# Substitutions in a minibinder against a HEPN domain-containing protein

The target was a HEPN domain-containing protein from Bacteroidota.

Target sequence: METKVRGLFEEAFQKLEAAGEELCRPEEDVVSFLVCKHSQAAIENFLKGYLLKNNIEPKDYSNISSLYNKCLELNSNFSEIDLSNFTCKSYKPDSRSCTSISKVSGCFDIAGNLNSFLKKEKAFI

Starting binder sequence: SPNYNFYLYFEPKKSPDGPVWRVPESKLRELKALAEAASEEARRAFDDFEAAVRSGGFGIFSLLQKVIEALRAAERAREEAEQQ

Folding the sequences together gives this model.
């Protein structure tokens, strides 16, 4: 249980780092889809890790919205994380939501905000 | 045109709490000078970005993108004025 929770959080850290590294490249070299995919993966793993830390099986929640709503149910402070601008739904490599730096930067910021929120909530201890 | 995607801080530091992102002071000074010379919009965007960087707040990449977009808007406006 603890090893699985830690594994989810560490994967989220790695994905967040990868998204940030991509965004820091020269603009003409940034692959916006990769920022999208990595940011989404980070968000998913953070939320799954939180659920599992609270003894809730993440497999019962099939997407970011359902994961987030369950986290919010457990801890109303999750309302600090605003998913209304989350346009980075990478079901397709050619999704329009992943085609511009400004859009994928928003997805990255949500992932980063979630990292900072969970740190503040002492979820990683 | 100039590459405004400056590095915030690329190498991860060991941290149990996730990656740490830094903005070197020299880059903050460089960006501030560019923003102040470009437009009031760019200056205001830089102020928001700098405040977030110094407070450890959220959204520094989105705020940086707003600075970059304002710098580009000022560049386009100058180019259009020169074509008159």
């Amino acid at each position: 249980m603890e090893t699985k929770v830690r594994g989810l959080f560490e994967e989220a850290f790695q994905k967040l780092e990868a998204a940030g590294e991509e965004l820091c490249r020269p603009e003409e070299d940034v692959v916006s889809f990769l920022v999208c995919k990595h940011s989404q993966a980070a968000i998913e793993n953070f939320l799954k890790g939180y659920l599992l830390k609270n003894n809730i099986e993440p497999k019962d929640y099939s997407n970011i919205s359902s994961l987030y709503n369950k986290c919010l149910e457990l801890n109303s402070n999750f309302s600090e994380i605003d998913l209304s601008n989350f346009t980075c739904k990478s079901y397709k490599p050619d999704s329009r939501s992943c085609t511009s730096i400004s859009k994928v930067s928003g997805c990255f910021d949500i992932a980063g905000n979630l990292n900072s929120f969970l740190k503040k909530e002492k979820a990683f201890i | 045109s100039p590459n405004y995607n400056f590095y915030l801080y690329f190498e991860p530091k060991k941290s149990p709490d996730g990656p740490v992102w830094r903005v070197p002071e020299s880059k903050l000074r460089e960006l501030k000078a560019l923003a102040e010379a470009a437009s009031e919009e760019a200056r205001r965007a830089f102020d928001d970005f700098e405040a977030a960087v110094r407070s450890g707040g959220f959204g520094i990449f989105s705020l940086l993108q707003k600075v970059i977009e304002a710098l580009r808007a000022a560049e386009r406006a100058r180019e259009e004025a020169e074509q008159q």

All structures and effects on binding were predicted computationally rather than measured.

## p.Asp17Pro

The binder substitution p.Asp17Pro was predicted to impair binding severely. In its loop, Asp17 had made a backbone hydrogen bond to target Asn115 and rested against target Lys119 and Phe124. The mutant could not be placed reliably on the target, perhaps because proline restricts the backbone and lacks an amide hydrogen. The starting sequence remained the working design, the reference for the next mutant.

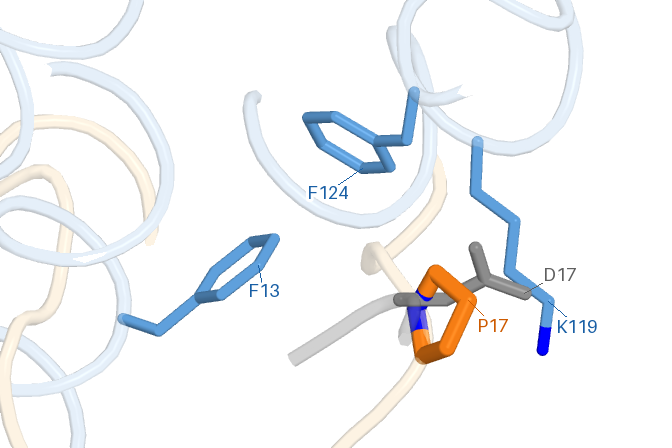
The p.Asp17Pro mutant is overlaid on the earlier pose, with the old side chain gray, the new one orange, and target Phe13, Lys119 and Phe124 blue. Each close-up shows one of several predicted models, with close polar atoms joined by dashes; the description keeps to bonds found in a majority of the models.

## p.Asn5Tyr

Predicted binding was essentially unchanged by p.Asn5Tyr, which was not kept. Binder loop residue Asn5 had hydrogen-bonded to the backbone of target Arg25 and contacted target Glu27, whereas tyrosine only grazed target Ile101 and Ser105. A new contact between binder Phe6 and target Pro26 may have offset the loss.

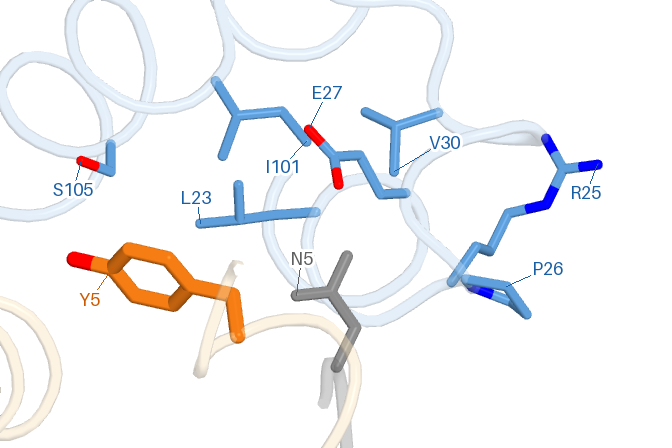
The p.Asn5Tyr site is shown with target Arg25, Pro26, Glu27, Ile101 and Ser105.

## p.Pro19Phe

The p.Pro19Phe mutant ranked far worse than the working design. Binder Pro19 had nestled against Phe13, Leu16 and Glu17 on a target helix, but phenylalanine left the binding mode uncertain. Although also nonpolar, it was probably too bulky, and it lacked proline's ability to stiffen the loop.

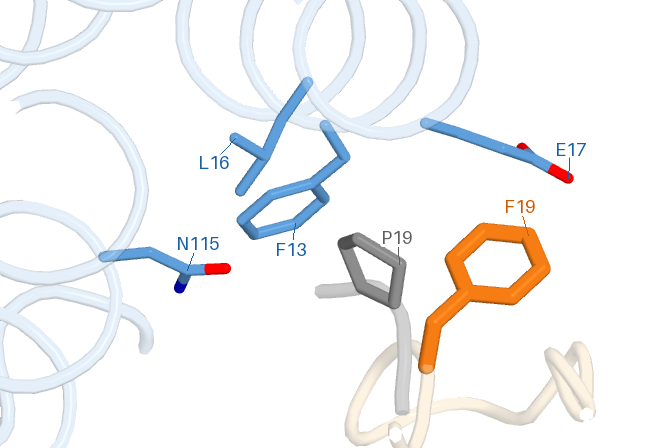
The p.Pro19Phe mutant is superimposed on the earlier pose beside target Phe13, Leu16 and Glu17.

## p.Pro19Val

At the same position, p.Pro19Val gave a clear predicted loss, though a smaller one. No dependable complex emerged to show whether valine kept proline's contacts. Since the two are similar in size, the result suggested that the ring's shape or backbone constraint also mattered.

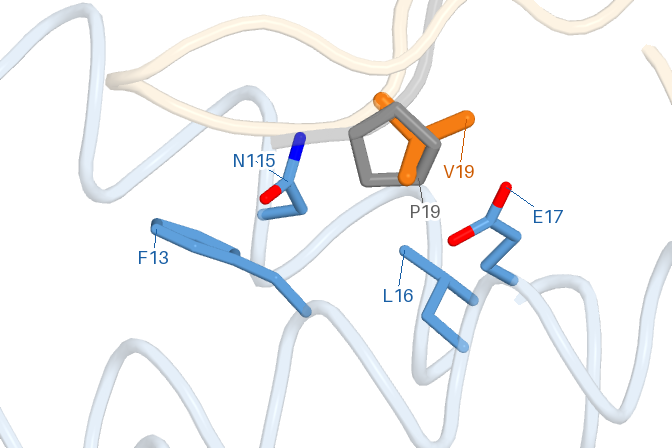
Target Phe13, Leu16, Glu17 and Asn115 are drawn around p.Pro19Val.

## p.Pro19Tyr

A large predicted loss followed p.Pro19Tyr, again without a trustworthy binding mode. Both aromatic replacements thus fared worse than valine, consistent with limited room against the target helix. Pro19 stayed in the working design.

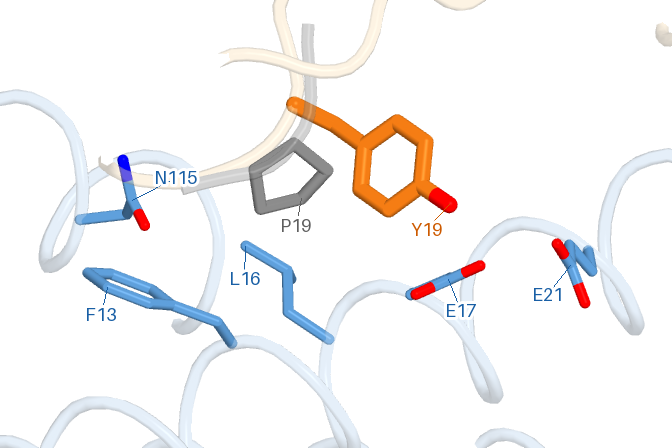
The p.Pro19Tyr substitution appears with target Phe13, Leu16, Glu17 and Glu21.

## p.Trp21Glu

The p.Trp21Glu substitution was predicted to impair binding greatly. From the binder's second strand, Trp21 had lain against target Gly20 and Phe108; the mutant's placement was unresolved. Glycine leaves room on a helix surface for a broad ring, and a charged carboxylate was probably a poor cover for this nonpolar patch.

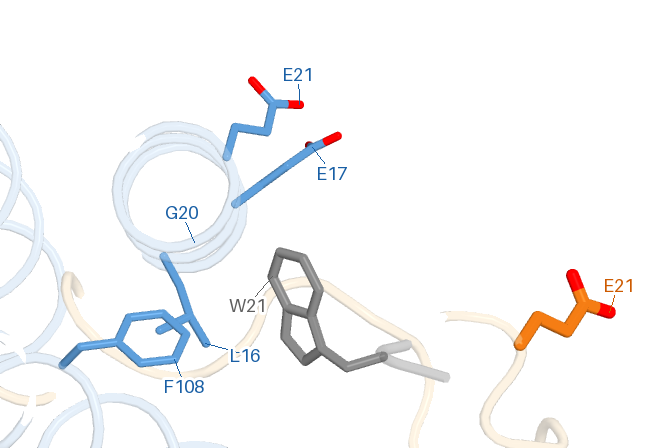
The p.Trp21Glu mutant is overlaid on the earlier pose near target Leu16, Gly20 and Phe108.

## p.Trp21Val

With p.Trp21Val, the binder ranked worse and again lacked a reliable position on the target. Valine cost less than glutamate, plausibly because it was hydrophobic, but it was likely too short to span target Gly20 and Phe108. Binder Trp21 was retained.

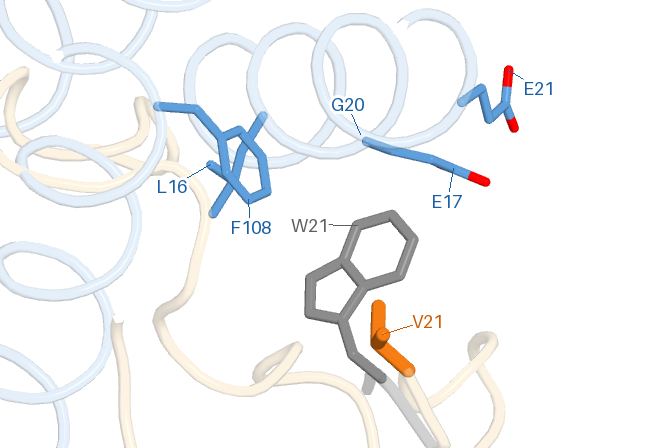
The p.Trp21Val mutant is set onto the earlier pose, with target Leu16, Gly20 and Phe108.

## p.Asp17Asn

The p.Asp17Asn mutant ranked about level with the working design and was not adopted. Asparagine preserved the backbone hydrogen bond to target Asn115 and the contact with target Phe124, while trading contact with target Lys119 for a hydrogen bond to target Arg6. Binder Asn5 and Phe61 gained hydrogen bonds, and binder Pro19 lost contact with target Phe13. Taken with the proline result, this suggested that backbone geometry mattered more here than negative charge.

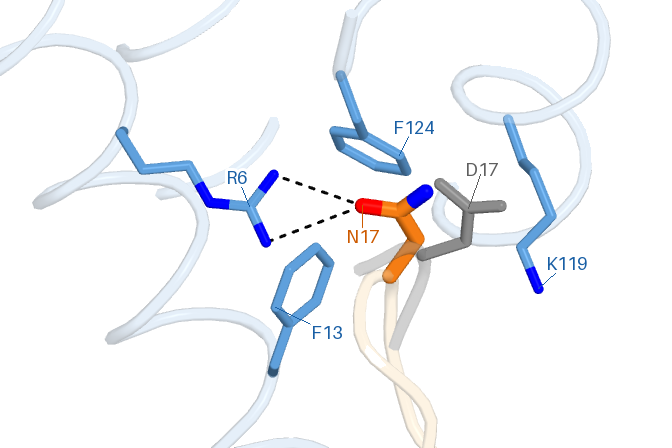
Target Arg6, Phe13, Lys119 and Phe124 are shown around p.Asp17Asn.

## p.Phe10Tyr

The p.Phe10Tyr substitution was predicted to be roughly neutral and was left out. Binder loop residue Phe10 had only brushed target Glu21, whereas tyrosine contacted and hydrogen-bonded to target Glu17 and Glu21. Those bonds may merely have repaid the cost of displacing water from the carboxylates.

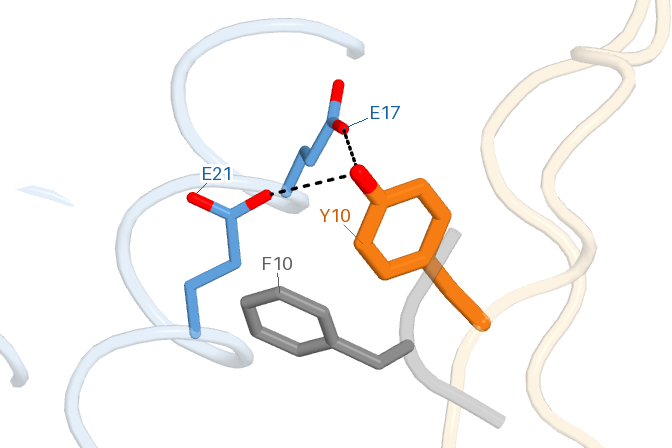
The p.Phe10Tyr site is shown with target Glu17 and Glu21, the old binder overlaid on the new pose.

## p.Gly18Val

Predicted binding fell sharply with p.Gly18Val, so glycine stayed. Binder Gly18 had made only glancing contact with target Phe13 and Asn115, yet the mutant yielded no reliable complex. Glycine permits backbone angles that branched valine resists, and it may have let the loop position both neighboring residues.

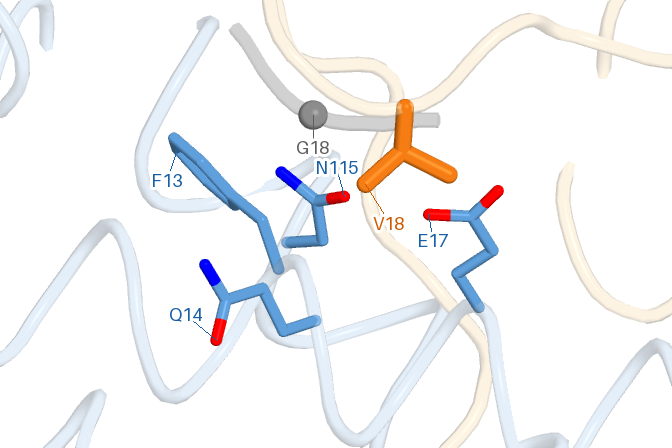
The p.Gly18Val mutant is superimposed on the earlier pose near target Phe13, Gln14, Glu17 and Asn115.

## p.Gly59Asn

A large predicted gain came with p.Gly59Asn, and this mutant became the working design. In the loop before the binder's third helix, Gly59 had scarcely reached target Asp109 and Asn113. Asparagine hydrogen-bonded to target Asn113 through both backbone and side chain, probably anchoring the loop, since amides can both donate and accept such bonds.

Elsewhere, binder Phe6 gained contacts with target Leu23 and Cys24, and binder Asn5 bonded to the backbone of target Glu27, while binder Phe58 lost contact with target Ser116. Part of the benefit may therefore have come from a wider adjustment of the interface.

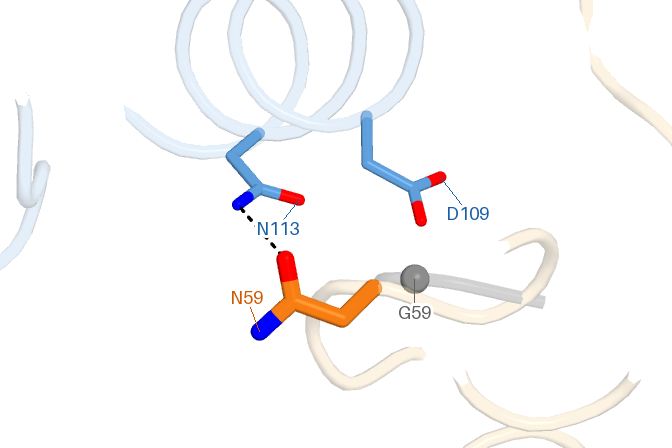
The p.Gly59Asn substitution is drawn with target Asp109 and Asn113.

## p.Phe58Tyr

Against the updated working design, p.Phe58Tyr ranked worse and was dropped. Binder loop residue Phe58 had leaned on target Glu80, Ile81 and Asn113, but tyrosine only skimmed target Asn113 and Ser116. The added hydroxyl may have displaced the ring, and a contact gained between binder Gln65 and target Ile101 did not compensate.

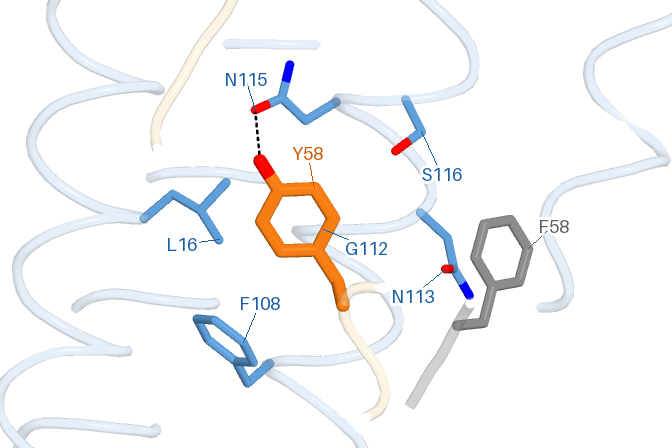
The p.Phe58Tyr site appears with target Phe108, Asn113 and Ser116, the old binder overlaid on the new pose.

## p.Lys14Ile

The p.Lys14Ile substitution was predicted to impair binding and was not kept. Binder loop residue Lys14 had lightly contacted target Glu17, whereas isoleucine had no consistent partner. So faint a contact explained little, although losing a positive charge near glutamate could have contributed.

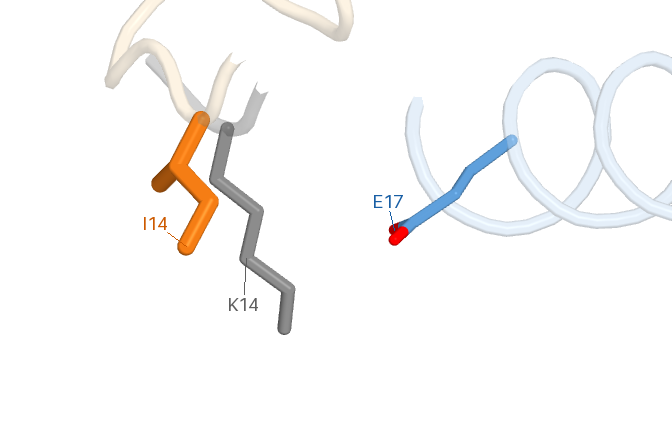
Target Glu17 is shown with p.Lys14Ile.

## p.Phe58Gln

The p.Phe58Gln substitution was predicted to improve binding and joined Asn59 in the working design. Glutamine gave up the ring's contacts with target Glu80 and Ile81 and, like tyrosine, only brushed target Asn113 and Ser116. Its own contacts therefore did not explain the opposite outcomes. Binder Ser62, however, gained hydrogen bonds to the backbones of target Ser105 and Gly106, so a flexible side chain may have let the adjoining helix settle better than either ring did.

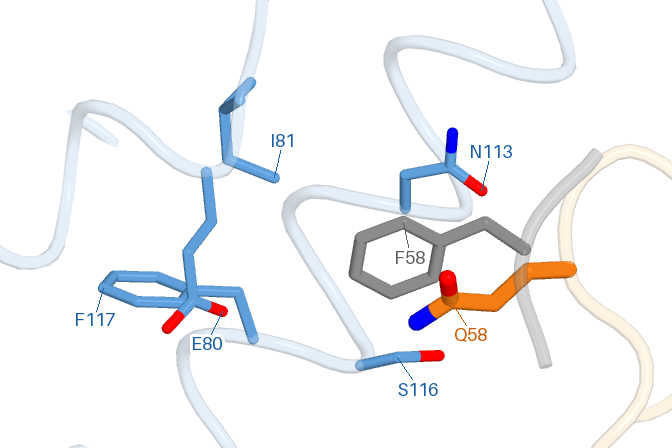
The p.Phe58Gln substitution is shown with target Glu80, Ile81, Asn113 and Ser116.

## p.Asn5Ser

Adding p.Asn5Ser produced a predicted gain, and it was carried forward. Like the asparagine before it, serine contacted target Pro26 and Glu27 and hydrogen-bonded to the latter's backbone, so local contacts offered no clear explanation. Binder Trp21 gained contact with target Leu16, hinting that the shorter polar side chain allowed a closer fit.

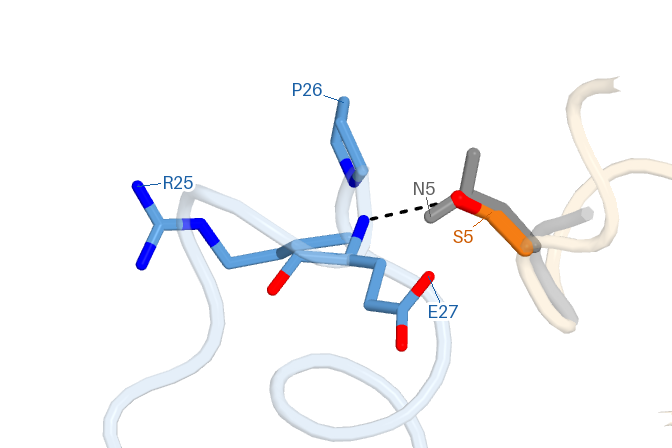
Target Arg25, Pro26 and Glu27 are drawn beside p.Asn5Ser.

## p.Phe6Val

The p.Phe6Val mutant ranked far worse and was discarded. Binder loop residue Phe6 had covered a hydrophobic patch of target Leu23, Cys24 and Ile101, while valine hardly reached the first two. Binder Trp21 also lost contact with target Leu16, and binder Asn59 lost its backbone bond to target Asn113, although binder Gln65 picked up target Ile101. The ring's reach apparently helped seat the wider interface.

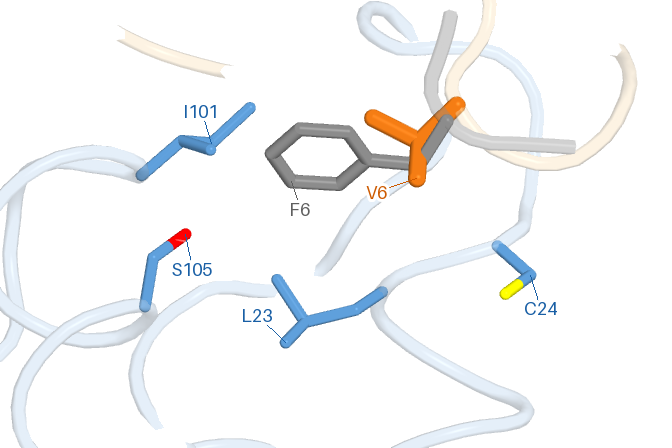
The p.Phe6Val site is shown with target Leu23, Cys24, Ile101 and Ser105.

## The final design: p.Asn5Ser, p.Phe58Gln and p.Gly59Asn

The best design combined these three substitutions, ranked far better than the start and had a confidently predicted interface.

Final binder sequence: SPNYSFYLYFEPKKSPDGPVWRVPESKLRELKALAEAASEEARRAFDDFEAAVRSGGQNIFSLLQKVIEALRAAERAREEAEQQ

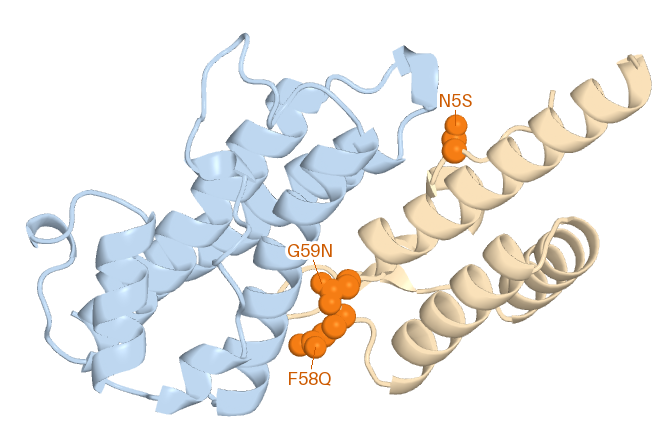
The whole final complex shows the target in pale blue, the binder in pale orange and the substituted side chains as orange spheres.

## What the predictions favored

The predictions favored well-fitted nonpolar side chains against the target's helices: binder Phe6 on Leu23, Cys24 and Ile101, binder Trp21 on Leu16, Gly20 and Phe108, and compact binder Pro19 on Phe13, Leu16 and Glu17. The binder's loop did best with glycine at 18, accepted aspartate or asparagine at 17, and preferred lysine to isoleucine at 14, where the final model showed a salt bridge to target Glu17.

Modestly sized polar residues were favored elsewhere in the binder, above all Asn59 facing target Asn113, along with Gln58 and Ser5. Binder Phe61 added hydrophobic contact, binder Ser62 bonded to target Gly106 and Asp109, and binder Arg72 paired with target Glu27, though none of these three was varied.

The changes to avoid in the binder were shrinking the aromatics at 6 or 21, charging 21, replacing Pro19, constraining 17 or 18, and placing an aromatic ring at 58. Extra hydrogen bonds alone, as with binder Tyr10, did not ensure a predicted gain.